Substitutions in a minibinder against a Pelagicoccus SMP-30/Gluconolaconase/LRE-like region-containing protein

The target was an SMP-30/Gluconolaconase/LRE-like region-containing protein from Pelagicoccus.

Target sequence: MNTITEISRLKAPADLPQSLAWHADALWMGSLATKRIYQIDVETWTVKSEFPAPGNPFGMVSSGEELRVLCGETEEDNRFIRRLIPAHGFDTAFKIQCPDDTGSQLGFDGSSLHVSQWYNQVVLSLSPNGDVLETYRSPRGICGQVIIGDYIYIANTADEETNDYYLGRIDTKSGEYEDLANIPFQARALAHDGESFWTNHRAAGETVKFSL

Starting binder sequence: PPPHFAEVVRMLMNIKPFFELSLSEEEKEELDEKAEELIEELREEPDEKEARRMVIRLMKRMPGPPF

Co-folded model of the target and the binder:
């Protein structure tokens, strides 16, 4: 199995970069250190805008003209899907509880939100009300996802302390998983700009653009 | 015990070592005690979804940034 090919590695605008999404030709990143969301111009690597999040921004996905942000809230770290409107910030009226009060990352297939769950090793397709529509299984805990066509691409690992992270994908038609490459660092999140993947090396405070 | 018992205990045993690498010896001992108590509770839990939630709730209380 080949290792990912790093294209670039950049200092994130905040420590503990966690969530990522590609939206409207910009990279959006949420930090666990600041609880803020940053819109990044990838050509200049400058922050174009930023917003306070209602909790720890663990996951993020582009959904139409908006973003959905998976936030850890409360002392129990209950996980909710929140709505971010780029022109206005977070919509306090929109809040979906994640199944089993857990969720690591978000995906969107053009119709349904998907929540990955590290503990349960699944990706769940959700109705607009948060009911589970489909369950896709991973061989390991999921710490990043991005949906491209009929595939759910996932960053996944069984061991936080090693650099044995994997990029793989699930075929949504068959439910079958395939390892694609090793990720040689403790990755968080996964995004795709139409040409390349993006992830974070969270402990290093860095964001990584890569290819297979 | 319920049919899902072994599978849920396996879930716990797979997750627990992952967290222990970041725990002090005192924290590991506390986790061991809580895990033993949880296993006894899992023997009596007839609902598999609730059993899995019980494991998740225990591990979410551990120090360190979660996924």
């Amino acid at each position: 199995m080949n290792t990912i090919t790093e294209i670039s590695r950049l200092k994130a605008p905040a420590d503990l970069p966690q969530s990522l999404a590609w939206h409207a030709d910009a990279l959006w990143m949420g930090s666990l250190a600041t609880k803020r969301i940053y819109q990044i111009d990838v050509e200049t690597w400058t922050v174009k805008s930023e917003f306070p999040a209602p909790g720890n921004p663990f996951g993020m996905v582009s959904s139409g003209e908006e973003l959905r942000v998976l936030c850890g809230e409360t002392e129990e770290d209950n996980r909710f899907i929140r709505r971010l409107i780029p022109a206005h910030g977070f919509d306090t009226a929109f809040k979906i509880q994640c199944p089993d009060d857990t969720g690591s990352q978000l995906g969107f297939d053009g119709s349904s939100l998907h929540v990955s769950q590290w503990y349960n090793q699944v990706v769940l397709s959700l109705s607009p009300n948060g009911d589970v529509l489909e369950t896709y299984r991973s061989p390991r805990g999921i710490c990043g996802q991005v949906i491209i066509g009929d595939y759910i691409y996932i960053a996944n690992t069984a061991d936080e302390e090693t650099n044995d992270y994997y990029l793989g994908r699930i075929d949504t038609k068959s439910g079958e998983y395939e390892d694609l490459a090793n990720i040689p660092f403790q990755a968080r999140a996964l995004a795709h700009d139409g040409e390349s993947f993006w992830t974070n090396h969270r402990a290093a405070g860095e964001t990584v653009k890569f290819s297979l | 015990p319920p049919p899902h018992f072994a599978e849920v205990v396996r879930m716990l045993m797979n997750i627990k070592p992952f967290f222990e690498l970041s725990l002090s010896e005192e924290e590991k001992e506390e986790l061991d005690e809580k895990a033993e108590e949880l296993i006894e509770e899992l023997r009596e839990e007839p609902d598999e979804k609730e059993a899995r939630r019980m494991v998740i709730r225990l591990m979410k209380r551990m120090p360190g940034p979660p996924f």

All structures and changes in binding described here were computed, and none was measured.

1. The first mutant combined K60Y and P66F. Binder Lys60, in helix 3, had hydrogen-bonded to the backbone of target Glu76, Asp77 and Asp101, while Pro66, in the binder's C-terminal loop, lay against target Phe58 and made a backbone hydrogen bond to Arg202. The mutant ranked lower than the starting design, which remained the parent (the best design so far). It could not be placed reliably on the target, and neither substitution could be blamed individually.

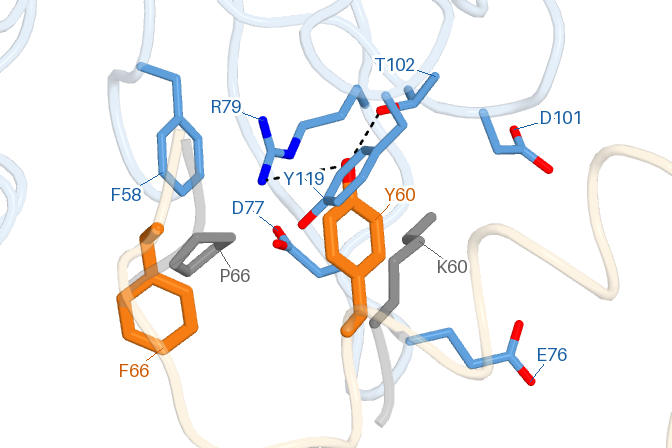
K60Y and P66F near target Phe58, Glu76, Asp77 and Asp101, with old side chains gray, new ones orange and target residues blue. Here and below, any dashes link polar atoms that lie close in one sampled model; the text follows the consensus of the predictions, so the two can differ.

2. R52L replaced a helix 3 arginine that only grazed target Asn120. The substitution was predicted to be deleterious, and the binding geometry became uncertain. So marginal a contact explained little, although losing positive charge near an acidic surface may have mattered.

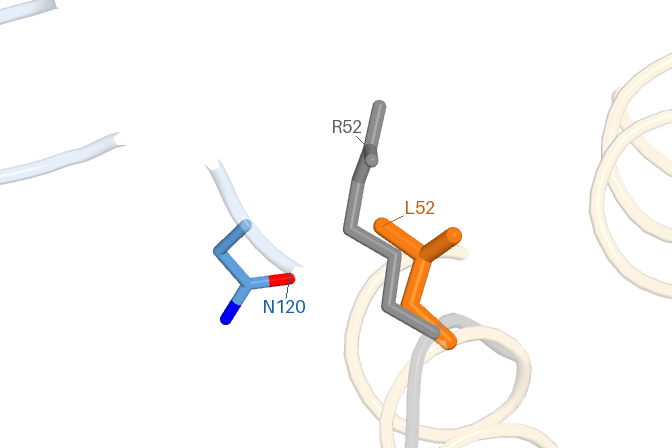
R52L beside target Asn120.

3. In helix 1, L21F enlarged a leucine that rested against target Glu161. It was predicted to be neutral, and the parent was kept. The phenylalanine found no persistent partner, suggesting that the original contact contributed little.

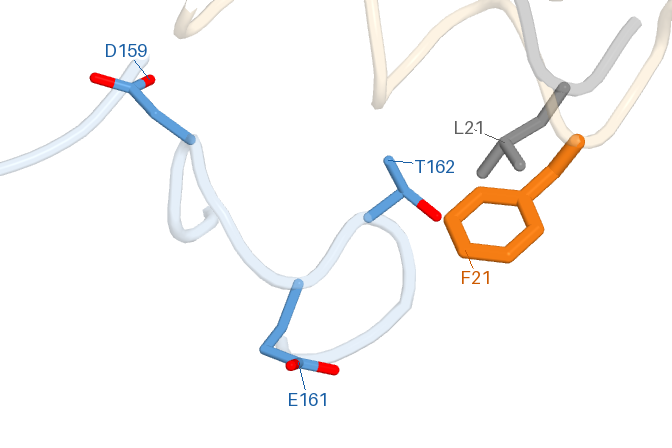
L21F near target Asp159, Glu161 and Thr162.

4. M11T and P66W were made together, replacing a helix 1 methionine touching target Tyr119 and the loop proline beside target Phe58 and Arg202. This mutant was expected to be a weaker binder. No dependable complex emerged to show whether the smaller threonine, the bulky tryptophan or both were responsible.

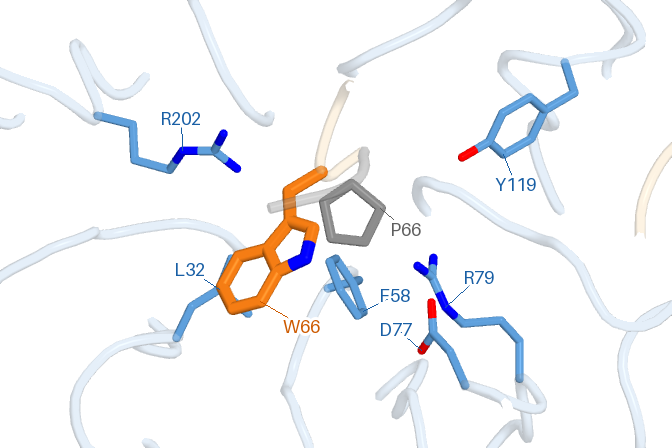
P66W with target Phe58, Asp77 and Arg202.

5. F18Y added a hydroxyl to a helix 1 ring that contacted target Trp118, Ala158, Asp159 and Glu160. The mutant ranked lower and lacked a well-defined binding mode. The site may have had little room for the added polar group.

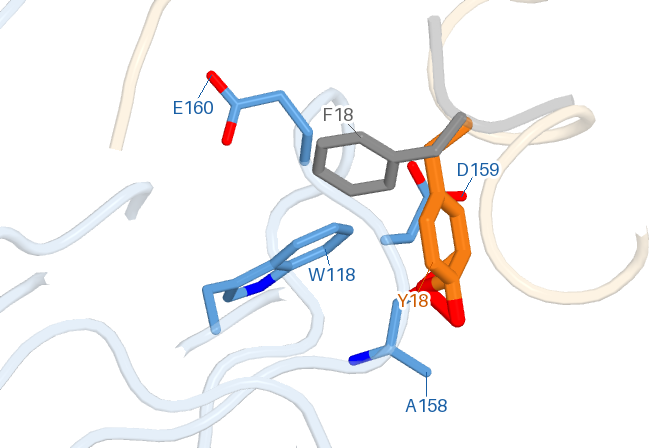
F18Y among target Trp118, Ala158, Asp159 and Glu160.

6. R53D reversed the charge of a helix 3 residue that formed a salt bridge with target Asp100. It was predicted to be damaging. Although the binder's placement was uncertain, repulsion between neighbouring carboxylates was a plausible cause.

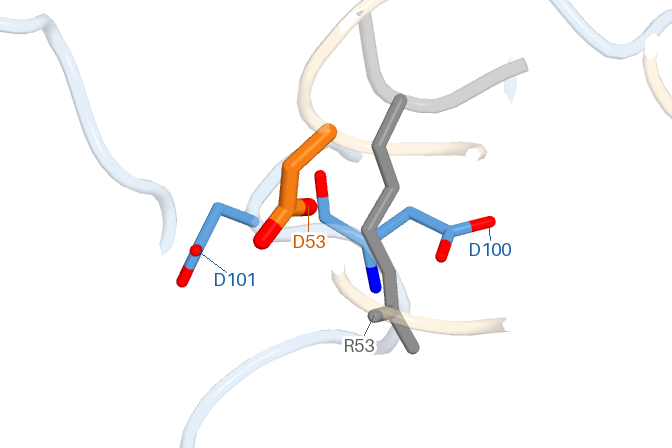
R53D beside target Asp100 and Asp101.

7. P66R exchanged the loop proline, which contacted target Phe58 and Arg202, for arginine. The mutant ranked higher and became the parent. Binder Arg66 kept both the contact with target Phe58 and the backbone hydrogen bond to Arg202, so the contacts alone did not explain the gain. Positive charge near target Asp77, or a less constrained backbone, may have helped.

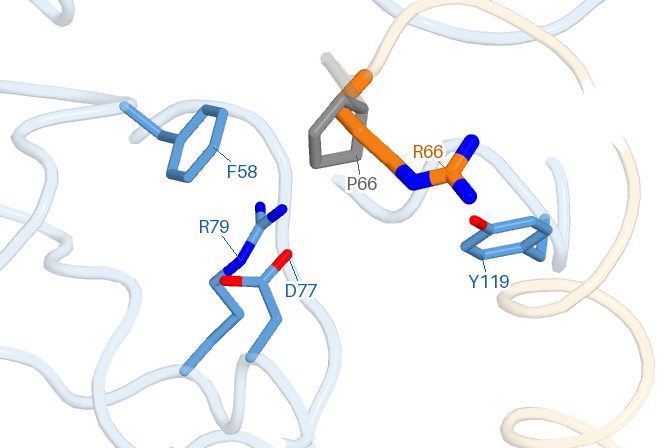
P66R near target Phe58, Asp77 and Arg79.

8. P65K replaced the adjacent loop proline, which leaned on target Glu160. Predicted to be beneficial, it was carried forward. Binder Lys65 retained that contact and hydrogen-bonded to target Gln186, while binder Phe19 gained contact with target Trp118. A long, positive side chain probably suited this polar, acidic patch.

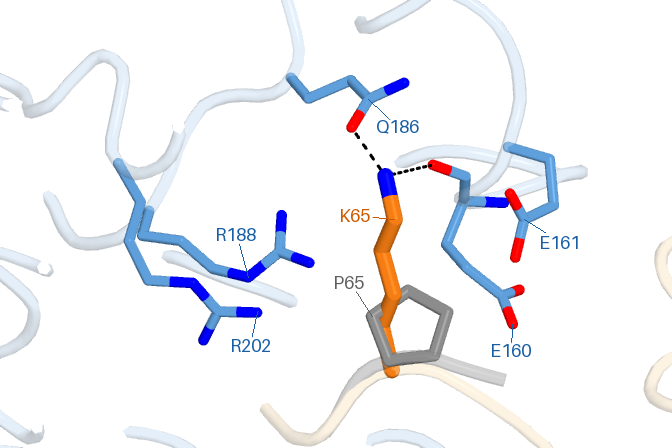
P65K with target Glu160, Glu161 and Gln186.

9. R53Y removed an arginine that, in the new parent, touched target Asp100 and formed a salt bridge with Asp101. The mutant ranked far lower, with no reliable bound arrangement. Like aspartate earlier, tyrosine could not supply the positive charge that these carboxylates appeared to favor.

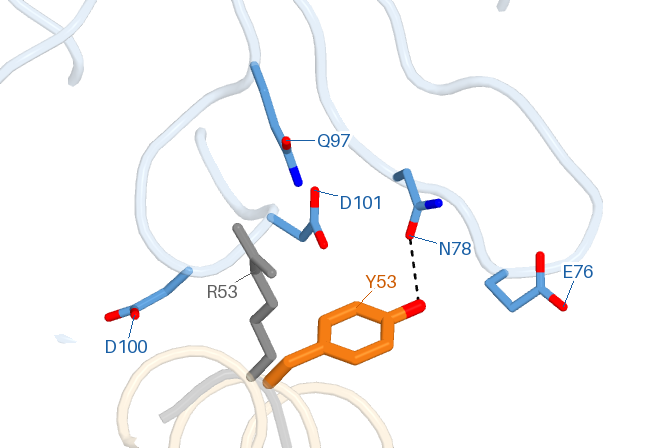
R53Y near target Gln97, Asp100 and Asp101.

10. I56T placed a smaller, polar residue in helix 3, where isoleucine had nestled against target Thr102 and Tyr119. A weaker binder was expected. The threonine traded those contacts for a hydrogen bond to the backbone of target Asp100, which apparently did not repay the lost nonpolar packing.

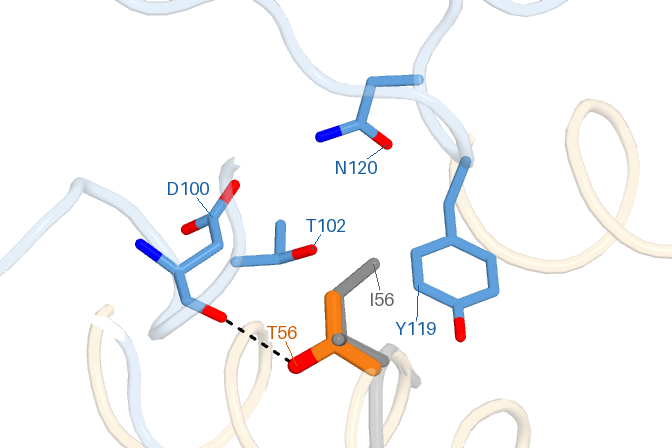
I56T among target Asp100, Thr102 and Tyr119.

11. K60G deleted the side chain that hydrogen-bonded to the backbone of target Glu76, Asp77 and Asp101 and touched Tyr119. It was predicted to be highly damaging, and the complex was poorly defined. Loss of an amine bridging target loops was the likely cause, though glycine may also have destabilized helix 3.

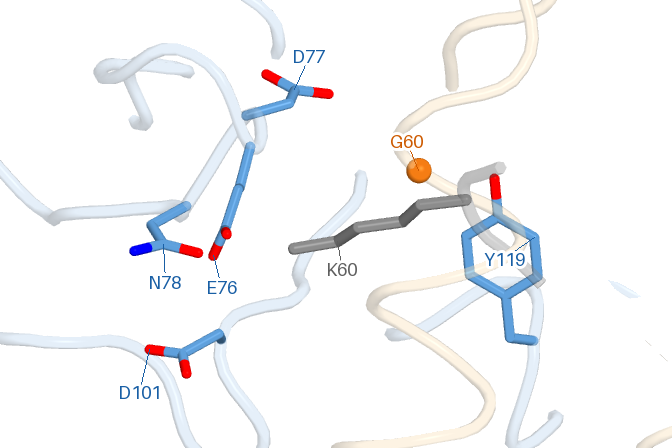
K60G with target Glu76, Asp77, Asp101 and Tyr119.

12. R52S was paired with R66E. Binder Arg52 by now formed a salt bridge with target Asp100, and binder Arg66 engaged target Phe58 and Arg202. The pair ranked far below the parent and gave no trustworthy placement. The shift toward negative charge probably suited this acidic site poorly, but the individual effects were not separated.

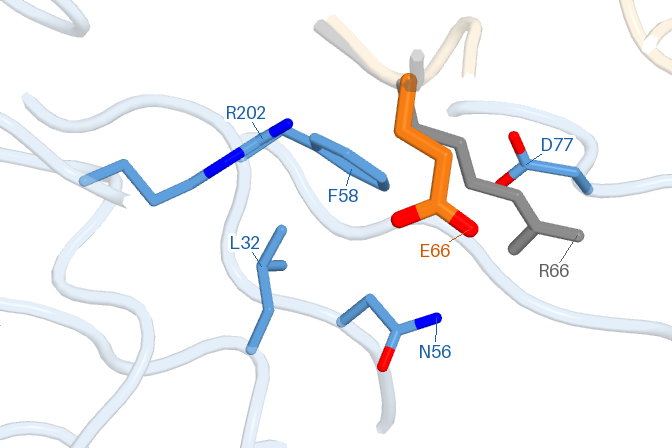
R66E near target Phe58, Asp77 and Arg202.

13. R53Q and M59Y altered helix 3, where the arginine had engaged target Asp100 and Asp101 and the methionine had touched target Tyr119. The result was expected to be a much weaker binder, of uncertain orientation. Loss of the salt bridge would fit the other substitutions of binder Arg53, although the added aromatic bulk could also have contributed.

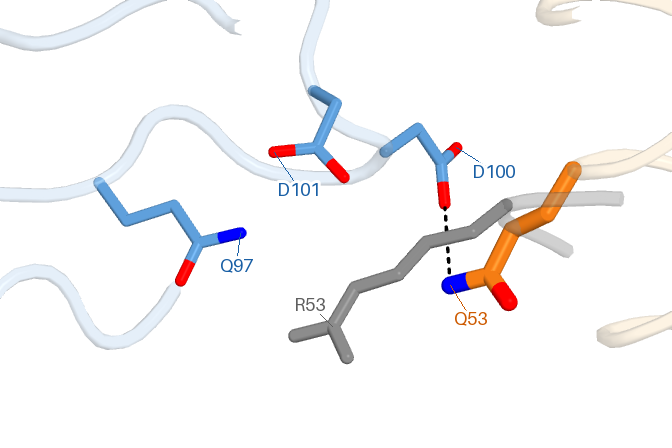
R53Q beside target Gln97, Asp100 and Asp101.

14. K65Y and F67K changed the terminal loop. Binder Lys65 had contacted target Glu160 and Gln186, and binder Phe67 had sat among target Trp118, Cys143, Glu160 and Arg188, its backbone hydrogen-bonded to Arg79. Together they were predicted to be deleterious. The tyrosine lay against target Asp77 and Tyr119. The new lysine kept the backbone bond, touched target Trp118 and Tyr119, and formed a salt bridge with Glu160. Elsewhere, binder Phe18, Phe19 and Arg57 lost contacts with target Arg140, Trp118 and Glu76, respectively. The new ion pair seemingly could not offset the combined losses.

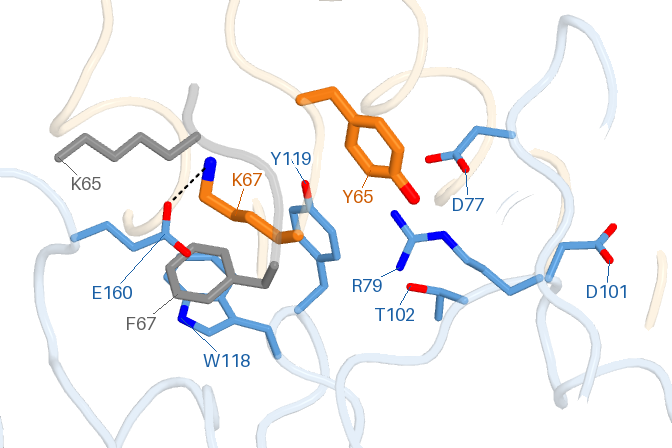
K65Y and F67K with target Asp77, Trp118, Tyr119 and Glu160.

15. I56V shortened by one carbon the isoleucine lying against target Thr102 and Tyr119. The mutant ranked far lower. Valine touched only Thr102, so, like threonine, it was probably too short to reach Tyr119. Threonine's compensating hydrogen bond might explain its milder penalty.

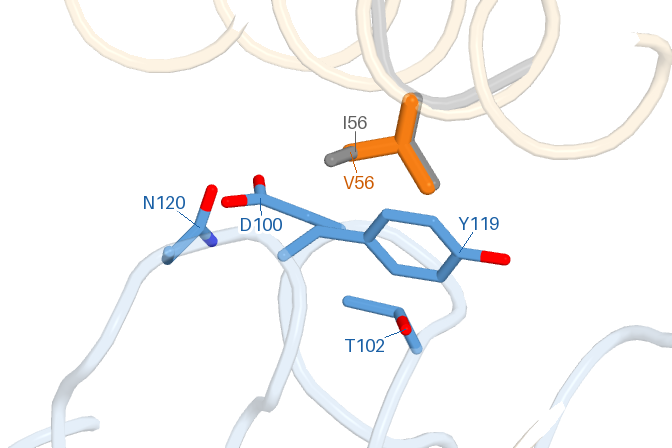
I56V near target Thr102 and Tyr119.

16. M59W introduced an indole where the helix 3 methionine met target Tyr119. It was predicted to be strongly deleterious. Tryptophan kept that contact, and binder Ile15, Lys65 and Phe67 gained interactions, but binder Phe18 lost its contacts with target Trp118, Arg140 and Gly141. The larger ring may have shifted the seating of helix 1.

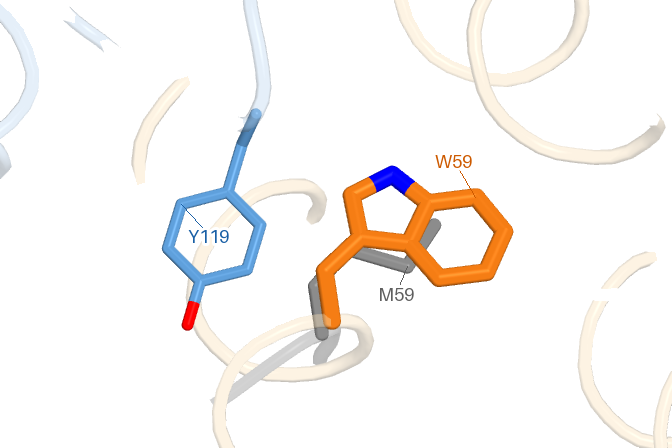
M59W beside target Tyr119.

17. P17A and F18M were combined in helix 1. The proline had no lasting target contact, whereas the phenylalanine touched target Trp118, Gln121, Arg140, Gly141 and Ala158. The combination was predicted to be advantageous and became the parent. Binder Ala17 stayed off the interface, binder Met18 contacted only target Trp118 and Gln121, and binder Phe67 gained target Thr157. The contacts did not readily explain the gain. Alanine may have regularized the helix, or flexible methionine may have fitted more easily, but neither was tested alone.

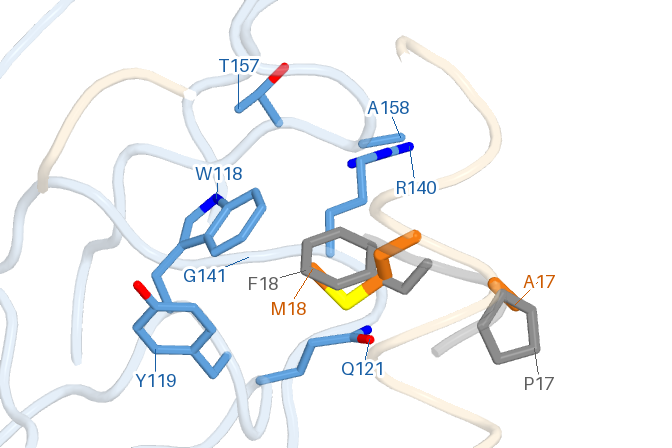
P17A and F18M near target Trp118, Gln121, Arg140 and Ala158.

18. I15N put an amide in place of a helix 1 isoleucine resting on target Tyr119. The mutant ranked lower and was not retained. Asparagine still touched Tyr119 and hydrogen-bonded to its backbone, but the cost of partly burying a polar group probably outweighed that bond.

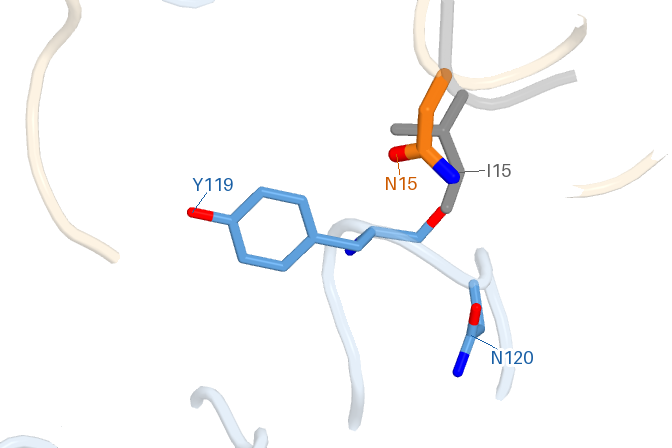
I15N with target Tyr119 and Asn120.

The best design was mutant 17, carrying P17A, F18M, P65K and P66R. It ranked far higher than the starting design, and its interface was predicted with confidence.

Final binder sequence: PPPHFAEVVRMLMNIKAMFELSLSEEEKEELDEKAEELIEELREEPDEKEARRMVIRLMKRMPGKRF

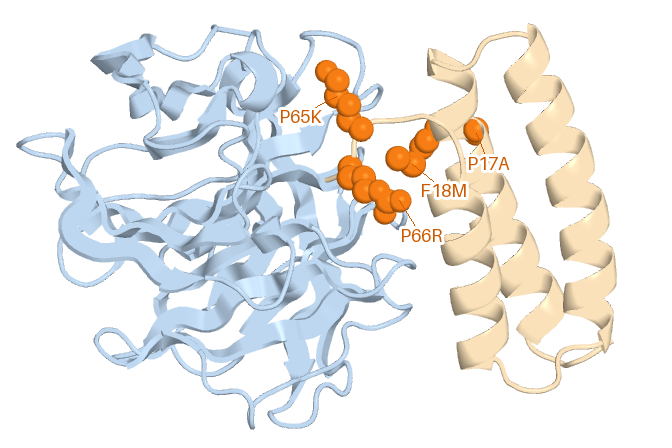
The final complex, with the target pale blue, the binder pale orange and the side chains from P17A, F18M, P65K and P66R as orange spheres.

Overall, the predictions favored closely fitted nonpolar side chains around target Trp118 and Tyr119, supplied by binder Ile15, Met18, Phe19, Ile56, Met59 and Phe67. Around this core they favored positive charge. Binder Arg52 and Arg53 paired with target Asp100 and Asp101, and binder Lys60 hydrogen-bonded to the backbone of target loops. At the C-terminus, long basic residues were preferred to proline: binder Lys65 reached target Gln186, and binder Arg66 lay on target Phe58 and, in the final complex, paired with Asp77 despite the nearby like charge of target Arg79.

The predictions disfavored removing or reversing the helix 3 positive charges, shortening binder Ile56, and placing tyrosine at binder position 18 or a bulky aromatic residue at 59. Polar replacements at binder positions 15 and 56 ranked lower even though they made new hydrogen bonds.